# Shaping an antibody against ribosomal protein bS20

The target is bS20, a protein of the small ribosomal subunit, from a Planctomycetota bacterium. The site is largely helical, with hydrophobic side chains set among charged, mostly basic ones.

Target sequence: MKPLAHLPASGRMGGPIFGKHHLEKMPNTPSAKRDLKKSADRRELNRGRKSSMRTWIKKTLVAVEAGDLEAAETNFVMAQKMIDKNAKWNQIHANTAAHSKSKLAKAVASLKK

Starting antibody Fv: VH: QVQLVQSGAEVKKPGSSVKVSCKASGGLVFIFNISWVRQAPGQGLEWMGWIFPILDKINYAQKFQGRVIITADESSNTAYMELNSLKSEDTAVYYCAKKNPIPNKKNPGELLSDHMIWGQGTMVTVSS VL: DIVLTQTPLSLPVSLGDQASISCRSSQSLLDDDGDNYLHWYLQKPGQSPKLLIYKNYNRASGVPDRFSGSGSGTDFTLKISRVEAEDLGVYFCSQFNPDSPWTFGAGTKLELK

Co-folded model of the target and the binder:
Amino acid sequence: MKPLAHLPASGRMGGPIFGKHHLEKMPNTPSAKRDLKKSADRRELNRGRKSSMRTWIKKTLVAVEAGDLEAAETNFVMAQKMIDKNAKWNQIHANTAAHSKSKLAKAVASLKK
Amino acid sequence: QVQLVQSGAEVKKPGSSVKVSCKASGGLVFIFNISWVRQAPGQGLEWMGWIFPILDKINYAQKFQGRVIITADESSNTAYMELNSLKSEDTAVYYCAKKNPIPNKKNPGELLSDHMIWGQGTMVTVSS
Amino acid sequence: DIVLTQTPLSLPVSLGDQASISCRSSQSLLDDDGDNYLHWYLQKPGQSPKLLIYKNYNRASGVPDRFSGSGSGTDFTLKISRVEAEDLGVYFCSQFNPDSPWTFGAGTKLELK
Repeated sequence: MKPLAHLPASGRMGGPIFGKHHLEKMPNTPSAKRDLKKSADRRELNRGRKSSMRTWIKKTLVAVEAGDLEAAETNFVMAQKMIDKNAKWNQIHANTAAHSKSKLAKAVASLKK
Repeated sequence: QVQLVQSGAEVKKPGSSVKVSCKASGGLVFIFNISWVRQAPGQGLEWMGWIFPILDKINYAQKFQGRVIITADESSNTAYMELNSLKSEDTAVYYCAKKNPIPNKKNPGELLSDHMIWGQGTMVTVSS
Repeated sequence: DIVLTQTPLSLPVSLGDQASISCRSSQSLLDDDGDNYLHWYLQKPGQSPKLLIYKNYNRASGVPDRFSGSGSGTDFTLKISRVEAEDLGVYFCSQFNPDSPWTFGAGTKLELK
């Protein structure tokens, strides 16, 4: 019947290719199906990694807001660990990690007046 | 203690944009969850979105998706809400509000709030 | 989104009357610890909303004991045992989930007959 909708090829080359022609990325092959599953599993893992980091950041901020220095310091240790791990896992940039840790440290330090 | 001070009232023409500021004192905007809420004359409160800079998260209400931009500038310790393509029905008082977080024992990764710290509000009037 | 439905939208009273305002949630706000995450605000003309009751049962600082919350789960009531002039204004119920929309009831205007 009708073929699927044609996507216009732009004159932009980063892509000289105005018509697709290569079959190298066919998800219907057994190898391609395994690759799609691996990519999906990796995305789920990465969401869990960032979610865990955000949890410890939130716990630290809650303790700071409550004025609970002991909890703030304990939670901050875990937040730093998770921030560093997520930078190591390339889930956040290294300078984002350093900035977040610095601002959390400043917040915790405000309780030590 | 934390205070939020907003920019002054504005009168705008239809089709233009407005950018309301919300300057924080007594804390760092980078670690705050800042919401924007509006209230048209004689109407209820309408949430527009929030920003939580340290978590690198922004969430826009569906009604405003594509028209609202919420940002935070750490150097000035100020959050901003920009609303584009203004219409007369956008005439409202716009508030920023900081969530005062409490723990959620049921879901440790969620923050609950027992109250908000509100800015004083910014009247935006859209008329020809 | 969690929908909060307030009734009535307008509540005419005489000073000294008892007043009751209903808020119904489309989803339960009761957590495993028995807390109901439903909050009440009062807004006077030209002012930002002021917190009255948090977690349905707890009066905010400075709020008189003539204000009380009751109900649980999906059905909540704010009661004012004897209305005073400073109680006039618009009452909103609200719920907050940090990873989803913050929502409000439509408001109930408490006004003199």

Numbering runs sequentially along each chain. Every structure here is predicted, and every binding outcome is inferred from those predictions rather than measured.

At the start, heavy CDR-H1 meets target L61, H99, K103 and K106, while CDR-H2 covers target R54, I57, K58, L61 and L104. CDR-H3 reaches target K58, V62 and E65. Each mutant is made from, and compared with, the best design so far, called the template.

## Heavy I31T, E110P and M116D

What happens when two hydrophobic residues turn polar and CDR-H3 gains a proline? Predicted affinity stays about level, and the template is kept. Heavy T31 rests against target L61 as isoleucine did, perhaps because it has a similar branched shape. Heavy P110 gives up a faint contact with target K58, and heavy position 116 stays out of contact. The pose shifts, and heavy L111 also leaves target K58.

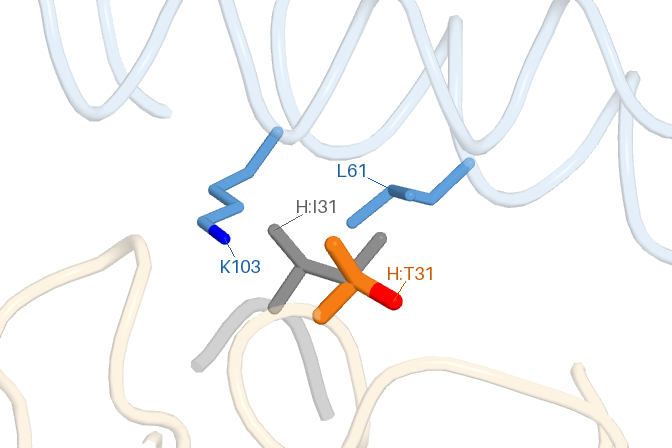
Heavy I31T near target L61 and K103, with the old binder overlaid on the new pose (old side chain gray, new orange, target blue). These views use one predicted model apiece and draw its polar contacts as dashes; the text follows the consensus of the predictions, so the two can differ.

## Heavy D56Y, K98L and P103Q

Suppose we remove two charges and a proline? The predicted effect is strongly negative, and the mutant cannot be placed reliably. In the template, heavy K98 forms a salt bridge with target E65, heavy P103 lies against target V62, and heavy D56 grazes target R54. Leucine cannot make that bridge, a plausible cost, though any of the edits could be responsible.

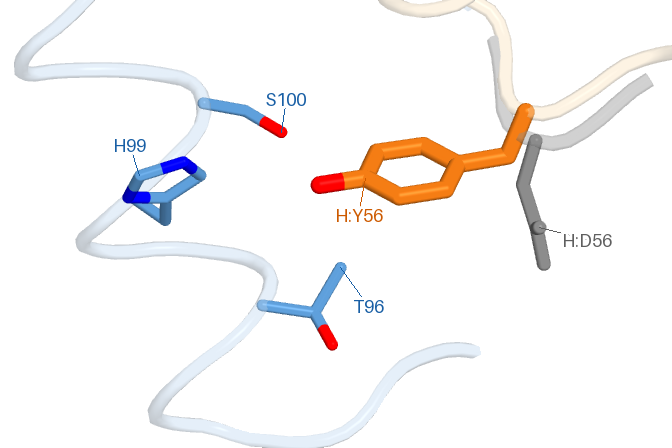
Heavy D56Y, overlaid on the template's pose, with target T96, H99 and S100.

## Heavy P103R and L111M, light D99W

How do edits in both CDR3 loops fare? Predicted affinity falls sharply, with no dependable pose. Heavy P103 and L111 sit against target V62 and K58 in the template, while light D99 has no stable partner. Arginine may suit the nonpolar valine poorly, but that is an inference.

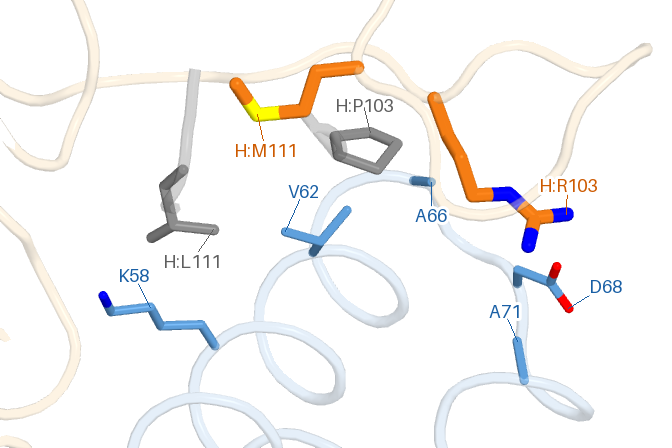
Heavy L111M and P103R, overlaid on the template's pose, with target K58, V62 and D68.

## Heavy P101L, P103M and E110P

What if CDR-H3 trades two prolines for longer hydrophobic residues and gains one elsewhere? This is predicted to strengthen binding, and the mutant becomes the template. Heavy L101 keeps proline's contacts with target V62 and E65, reaches target L61, and adds a backbone hydrogen bond to E65. Leucine offers more reach and a backbone NH that proline lacks, which may explain the gain, though the edit is not tested alone.

Heavy M103 and P110 have no lasting contact here. In the shifted pose, heavy I102 meets target V62 in place of heavy position 103.

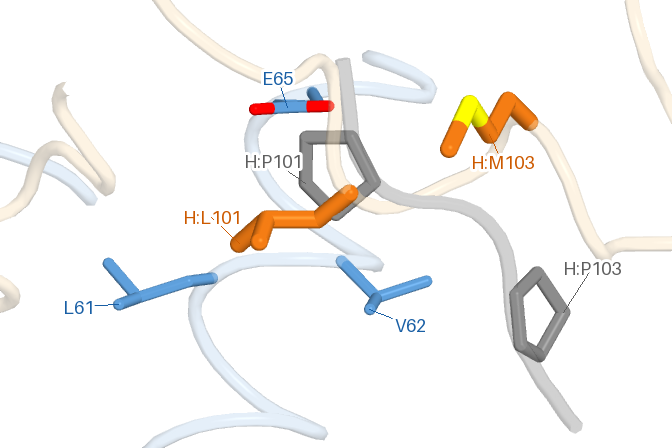
Heavy P101L and P103M with target L61, V62 and E65.

## Heavy L55I, D56R and I58T

How does CDR-H2 respond to a leucine isomer, a reversed charge and a threonine? The mutant is expected to be a much weaker binder. Heavy L55 nestles against target R54, I57 and K58, with a backbone hydrogen bond to R54. In the mutant's different pose, isoleucine keeps only the packing against R54. Heavy R56 lies against target H99, and heavy position 58 remains unengaged. Branching nearer the backbone may spoil the leucine's fit, and arginine may be unwelcome near target R54.

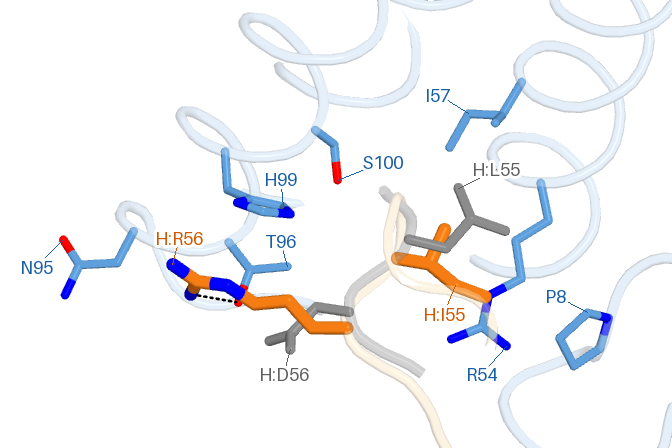
Heavy L55I and D56R with target R54, I57 and H99, the old binder overlaid on the new pose.

## Heavy L55V, L101F and I102V

What if we change size but keep everything hydrophobic? Predicted affinity falls steeply, and no trustworthy pose emerges. Valine shortens heavy L55 and heavy I102, the latter a partner of target V62. Phenylalanine adds bulk where heavy L101 meets target L61, V62 and E65. Shape seems to matter beyond hydrophobicity, though we cannot say at which position.

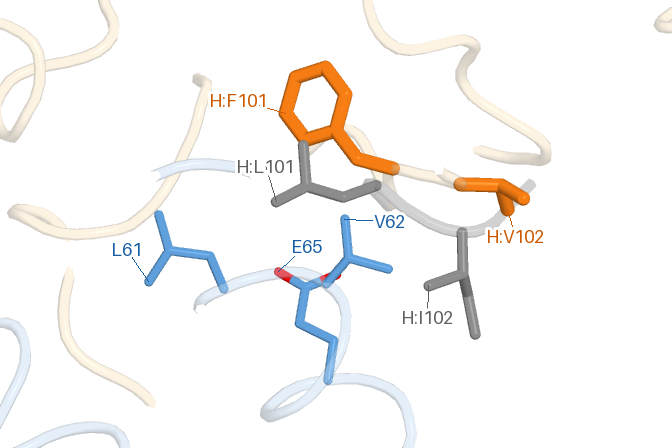
Heavy L101F and I102V with target L61, V62 and E65.

## Heavy L55I, L101E and L112F

And if three leucines become an isomer, an acid and an aromatic? The edits are predicted to weaken binding greatly, and the pose changes. Heavy E101 forms a salt bridge with target K58, abandoning target L61, V62 and E65, perhaps repelled by the last. Heavy I55 only brushes target T96, H99 and S100, and heavy F112 loses leucine's contact with target A66. A new salt bridge need not mean a better interface.

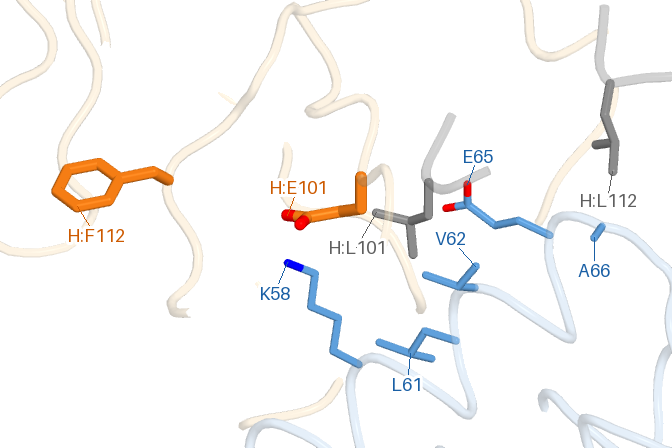
Heavy L101E and L112F with target K58, L61, V62, E65 and A66.

## Heavy L28F, P53A and N100K

What comes of one edit in each heavy CDR? Predicted affinity rises, and this mutant is the new template. Heavy F28 lies against target K103 and K106, as leucine did, and its ring may cover their hydrocarbon stems better. Heavy position 53 still has no stable contact, and heavy position 100 still only skims target E65.

As the pose shifts, heavy F30 gains target S100, but heavy I102 leaves target V62 and heavy K57 nears the like charges of target R54 and K58. These mixed changes do not single out a cause.

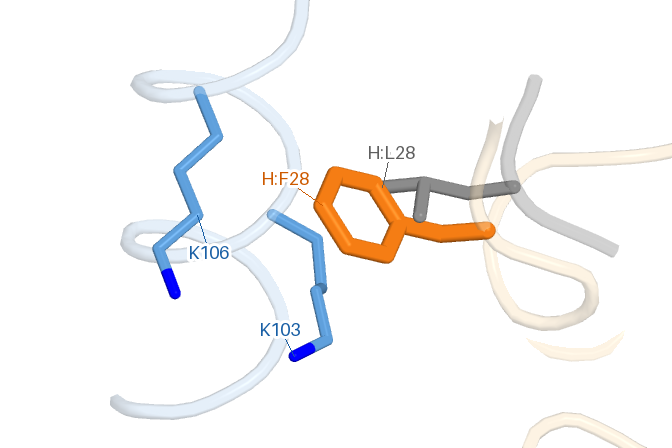
Heavy L28F with target K103 and K106.

## Heavy F28R, K100H and L111W

What about arginine in CDR-H1 and two rings in CDR-H3? The predicted effect is heavily negative, leaving no credible pose. Arginine brings positive charge where heavy F28 meets target K103 and K106, so repulsion is plausible. Tryptophan could also crowd the contact of heavy L111 with target K58, whereas heavy K100 has little contact to lose.

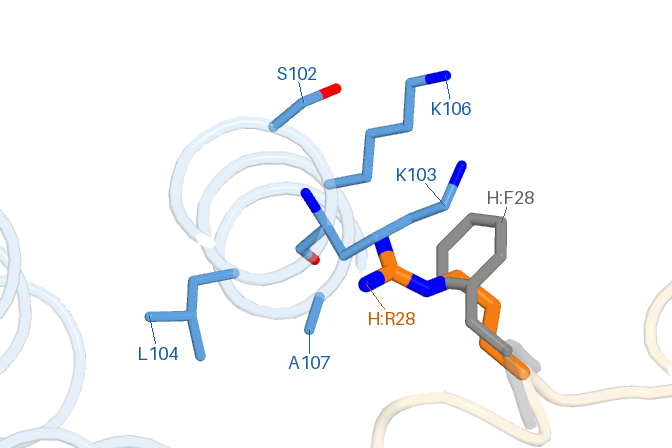
Heavy F28R, overlaid on the template's pose, with target K103, K106 and A107.

## Heavy I31T and P108K, light D32E

How does threonine at heavy 31 fare in new company? The predicted effect is roughly neutral, so the template stands. Heavy T31 again holds target L61, heavy K108 gains only a glancing contact with target K59, and light position 32 stays unengaged. Elsewhere a shift trades contacts: heavy F28 exchanges target K103 for A107, heavy F52 gains target K58, and heavy F30 loses target S100.

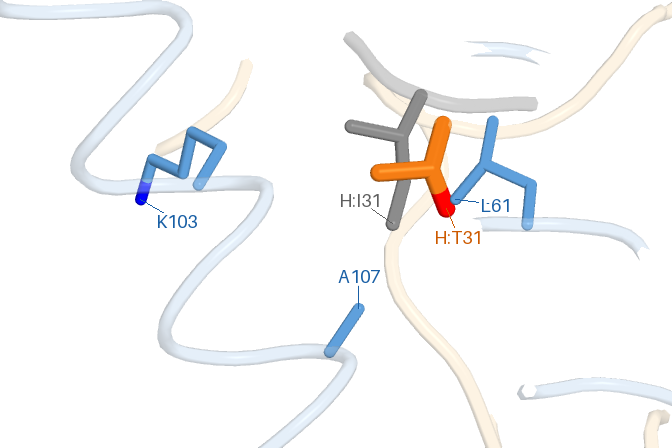
Heavy I31T with target L61, K103 and A107.

## Heavy L55F, D56Q and K98G

Suppose CDR-H2 gains a ring while two charges go? We expect a far weaker binder, whose placement is uncertain. Glycine cannot keep the salt bridge from heavy K98 to target E65, and phenylalanine may fit poorly among target R54, I57 and K58. Heavy D56 is marginal to the interface, but could influence loop shape.

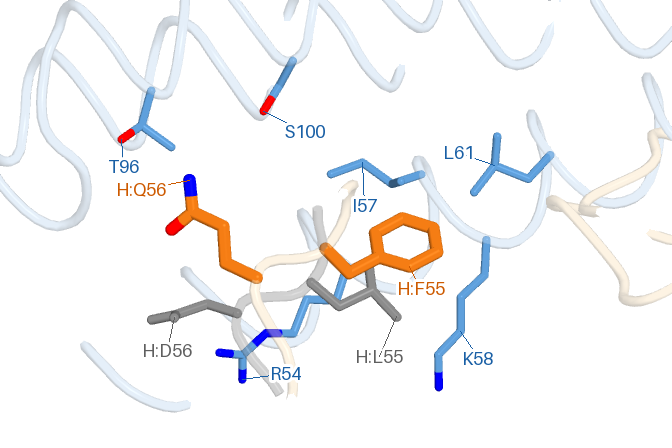
Heavy L55F and D56Q, overlaid on the template's pose, with target R54, I57 and K58.

## Heavy F28W, I31E and K105L

What follows from a larger ring, an added acid and one less lysine? Predicted affinity falls a long way, and the pose is unresolved. Leucine removes the template's salt bridge from heavy K105 to target D68. Glutamate puts charge where heavy I31 meets the nonpolar target L61, and tryptophan may be too bulky beside target K103 and K106. Each could contribute.

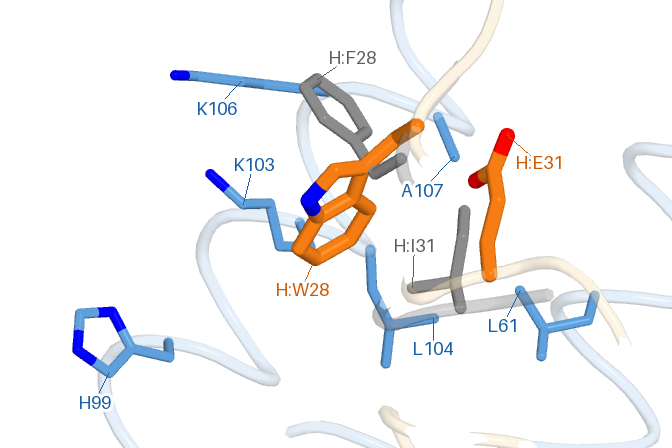
Heavy F28W and I31E, overlaid on the template's pose, with target L61, K103 and K106.

## Heavy I31A, I54L and L55W

What does redistributing hydrophobic bulk do? It is predicted to weaken binding severely, with no convincing pose. Alanine may fall short of target L61, leucine alters the shape that heavy I54 presents to target I57, S100 and L104, and tryptophan may overfill the place of heavy L55.

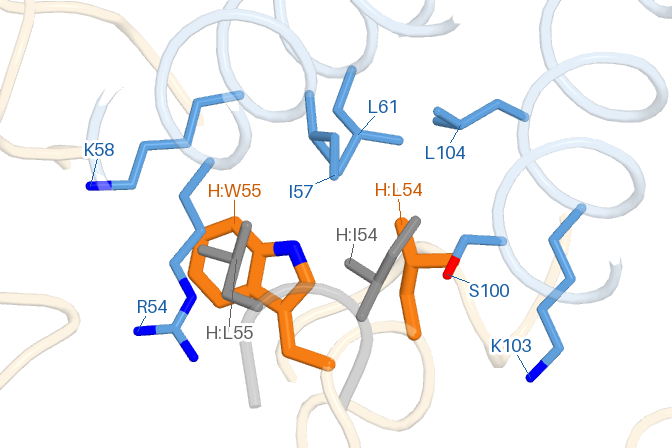
Heavy L55W and I54L with target R54, I57, K58 and L104.

## Heavy I54G, L101I and L111P

How about glycine, isoleucine and proline at these aliphatic positions? The predicted effect is strongly negative, and the mutant finds no reliable placement. Glycine strips away the side chain of heavy I54. Isoleucine may disturb the backbone hydrogen bond from heavy L101 to target E65, and proline may bend the loop near target K58.

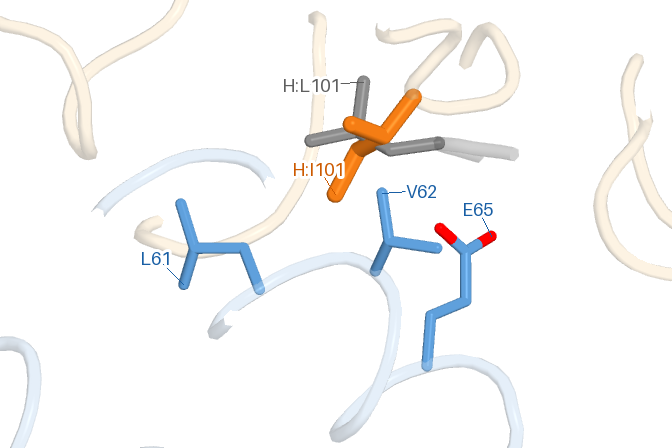
Heavy L101I with target L61, V62 and E65.

## The resulting design

The best design carries heavy L28F, P53A, N100K, P101L, P103M and E110P. It is expected to be a much stronger binder than the start, with moderate confidence in its modelled interface. In this model, heavy M103 lies against target K58, K59 and V62, and light D99 forms a salt bridge with target K58.

Final sequence: VH: QVQLVQSGAEVKKPGSSVKVSCKASGGFVFIFNISWVRQAPGQGLEWMGWIFAILDKINYAQKFQGRVIITADESSNTAYMELNSLKSEDTAVYYCAKKKLIMNKKNPGPLLSDHMIWGQGTMVTVSS VL: DIVLTQTPLSLPVSLGDQASISCRSSQSLLDDDGDNYLHWYLQKPGQSPKLLIYKNYNRASGVPDRFSGSGSGTDFTLKISRVEAEDLGVYFCSQFNPDSPWTFGAGTKLELK

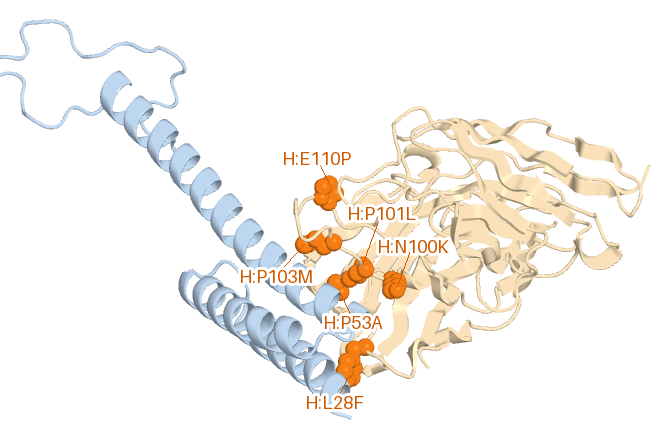
The final complex, with the target pale blue, the binder pale orange and side chains that differ from the start as orange spheres.

So what does this target want? The predictions favor well-fitted hydrophobic side chains: heavy I54 and L55 around target I57, heavy F52 and L101 at target L61, and heavy F28 and F30 along target K103. Heavy position 31 accepts isoleucine or threonine. They also favor keeping the backbone hydrogen bond of heavy L101 and the salt bridges from heavy K98 and K105 to target E65 and D68.

They disfavor replacing heavy L55, since every mutant that does so fares far worse. Acids at heavy 31 or 101 and positive charge at heavy 28 also look unfavorable. Because the edits come in groups, each preference remains an inference.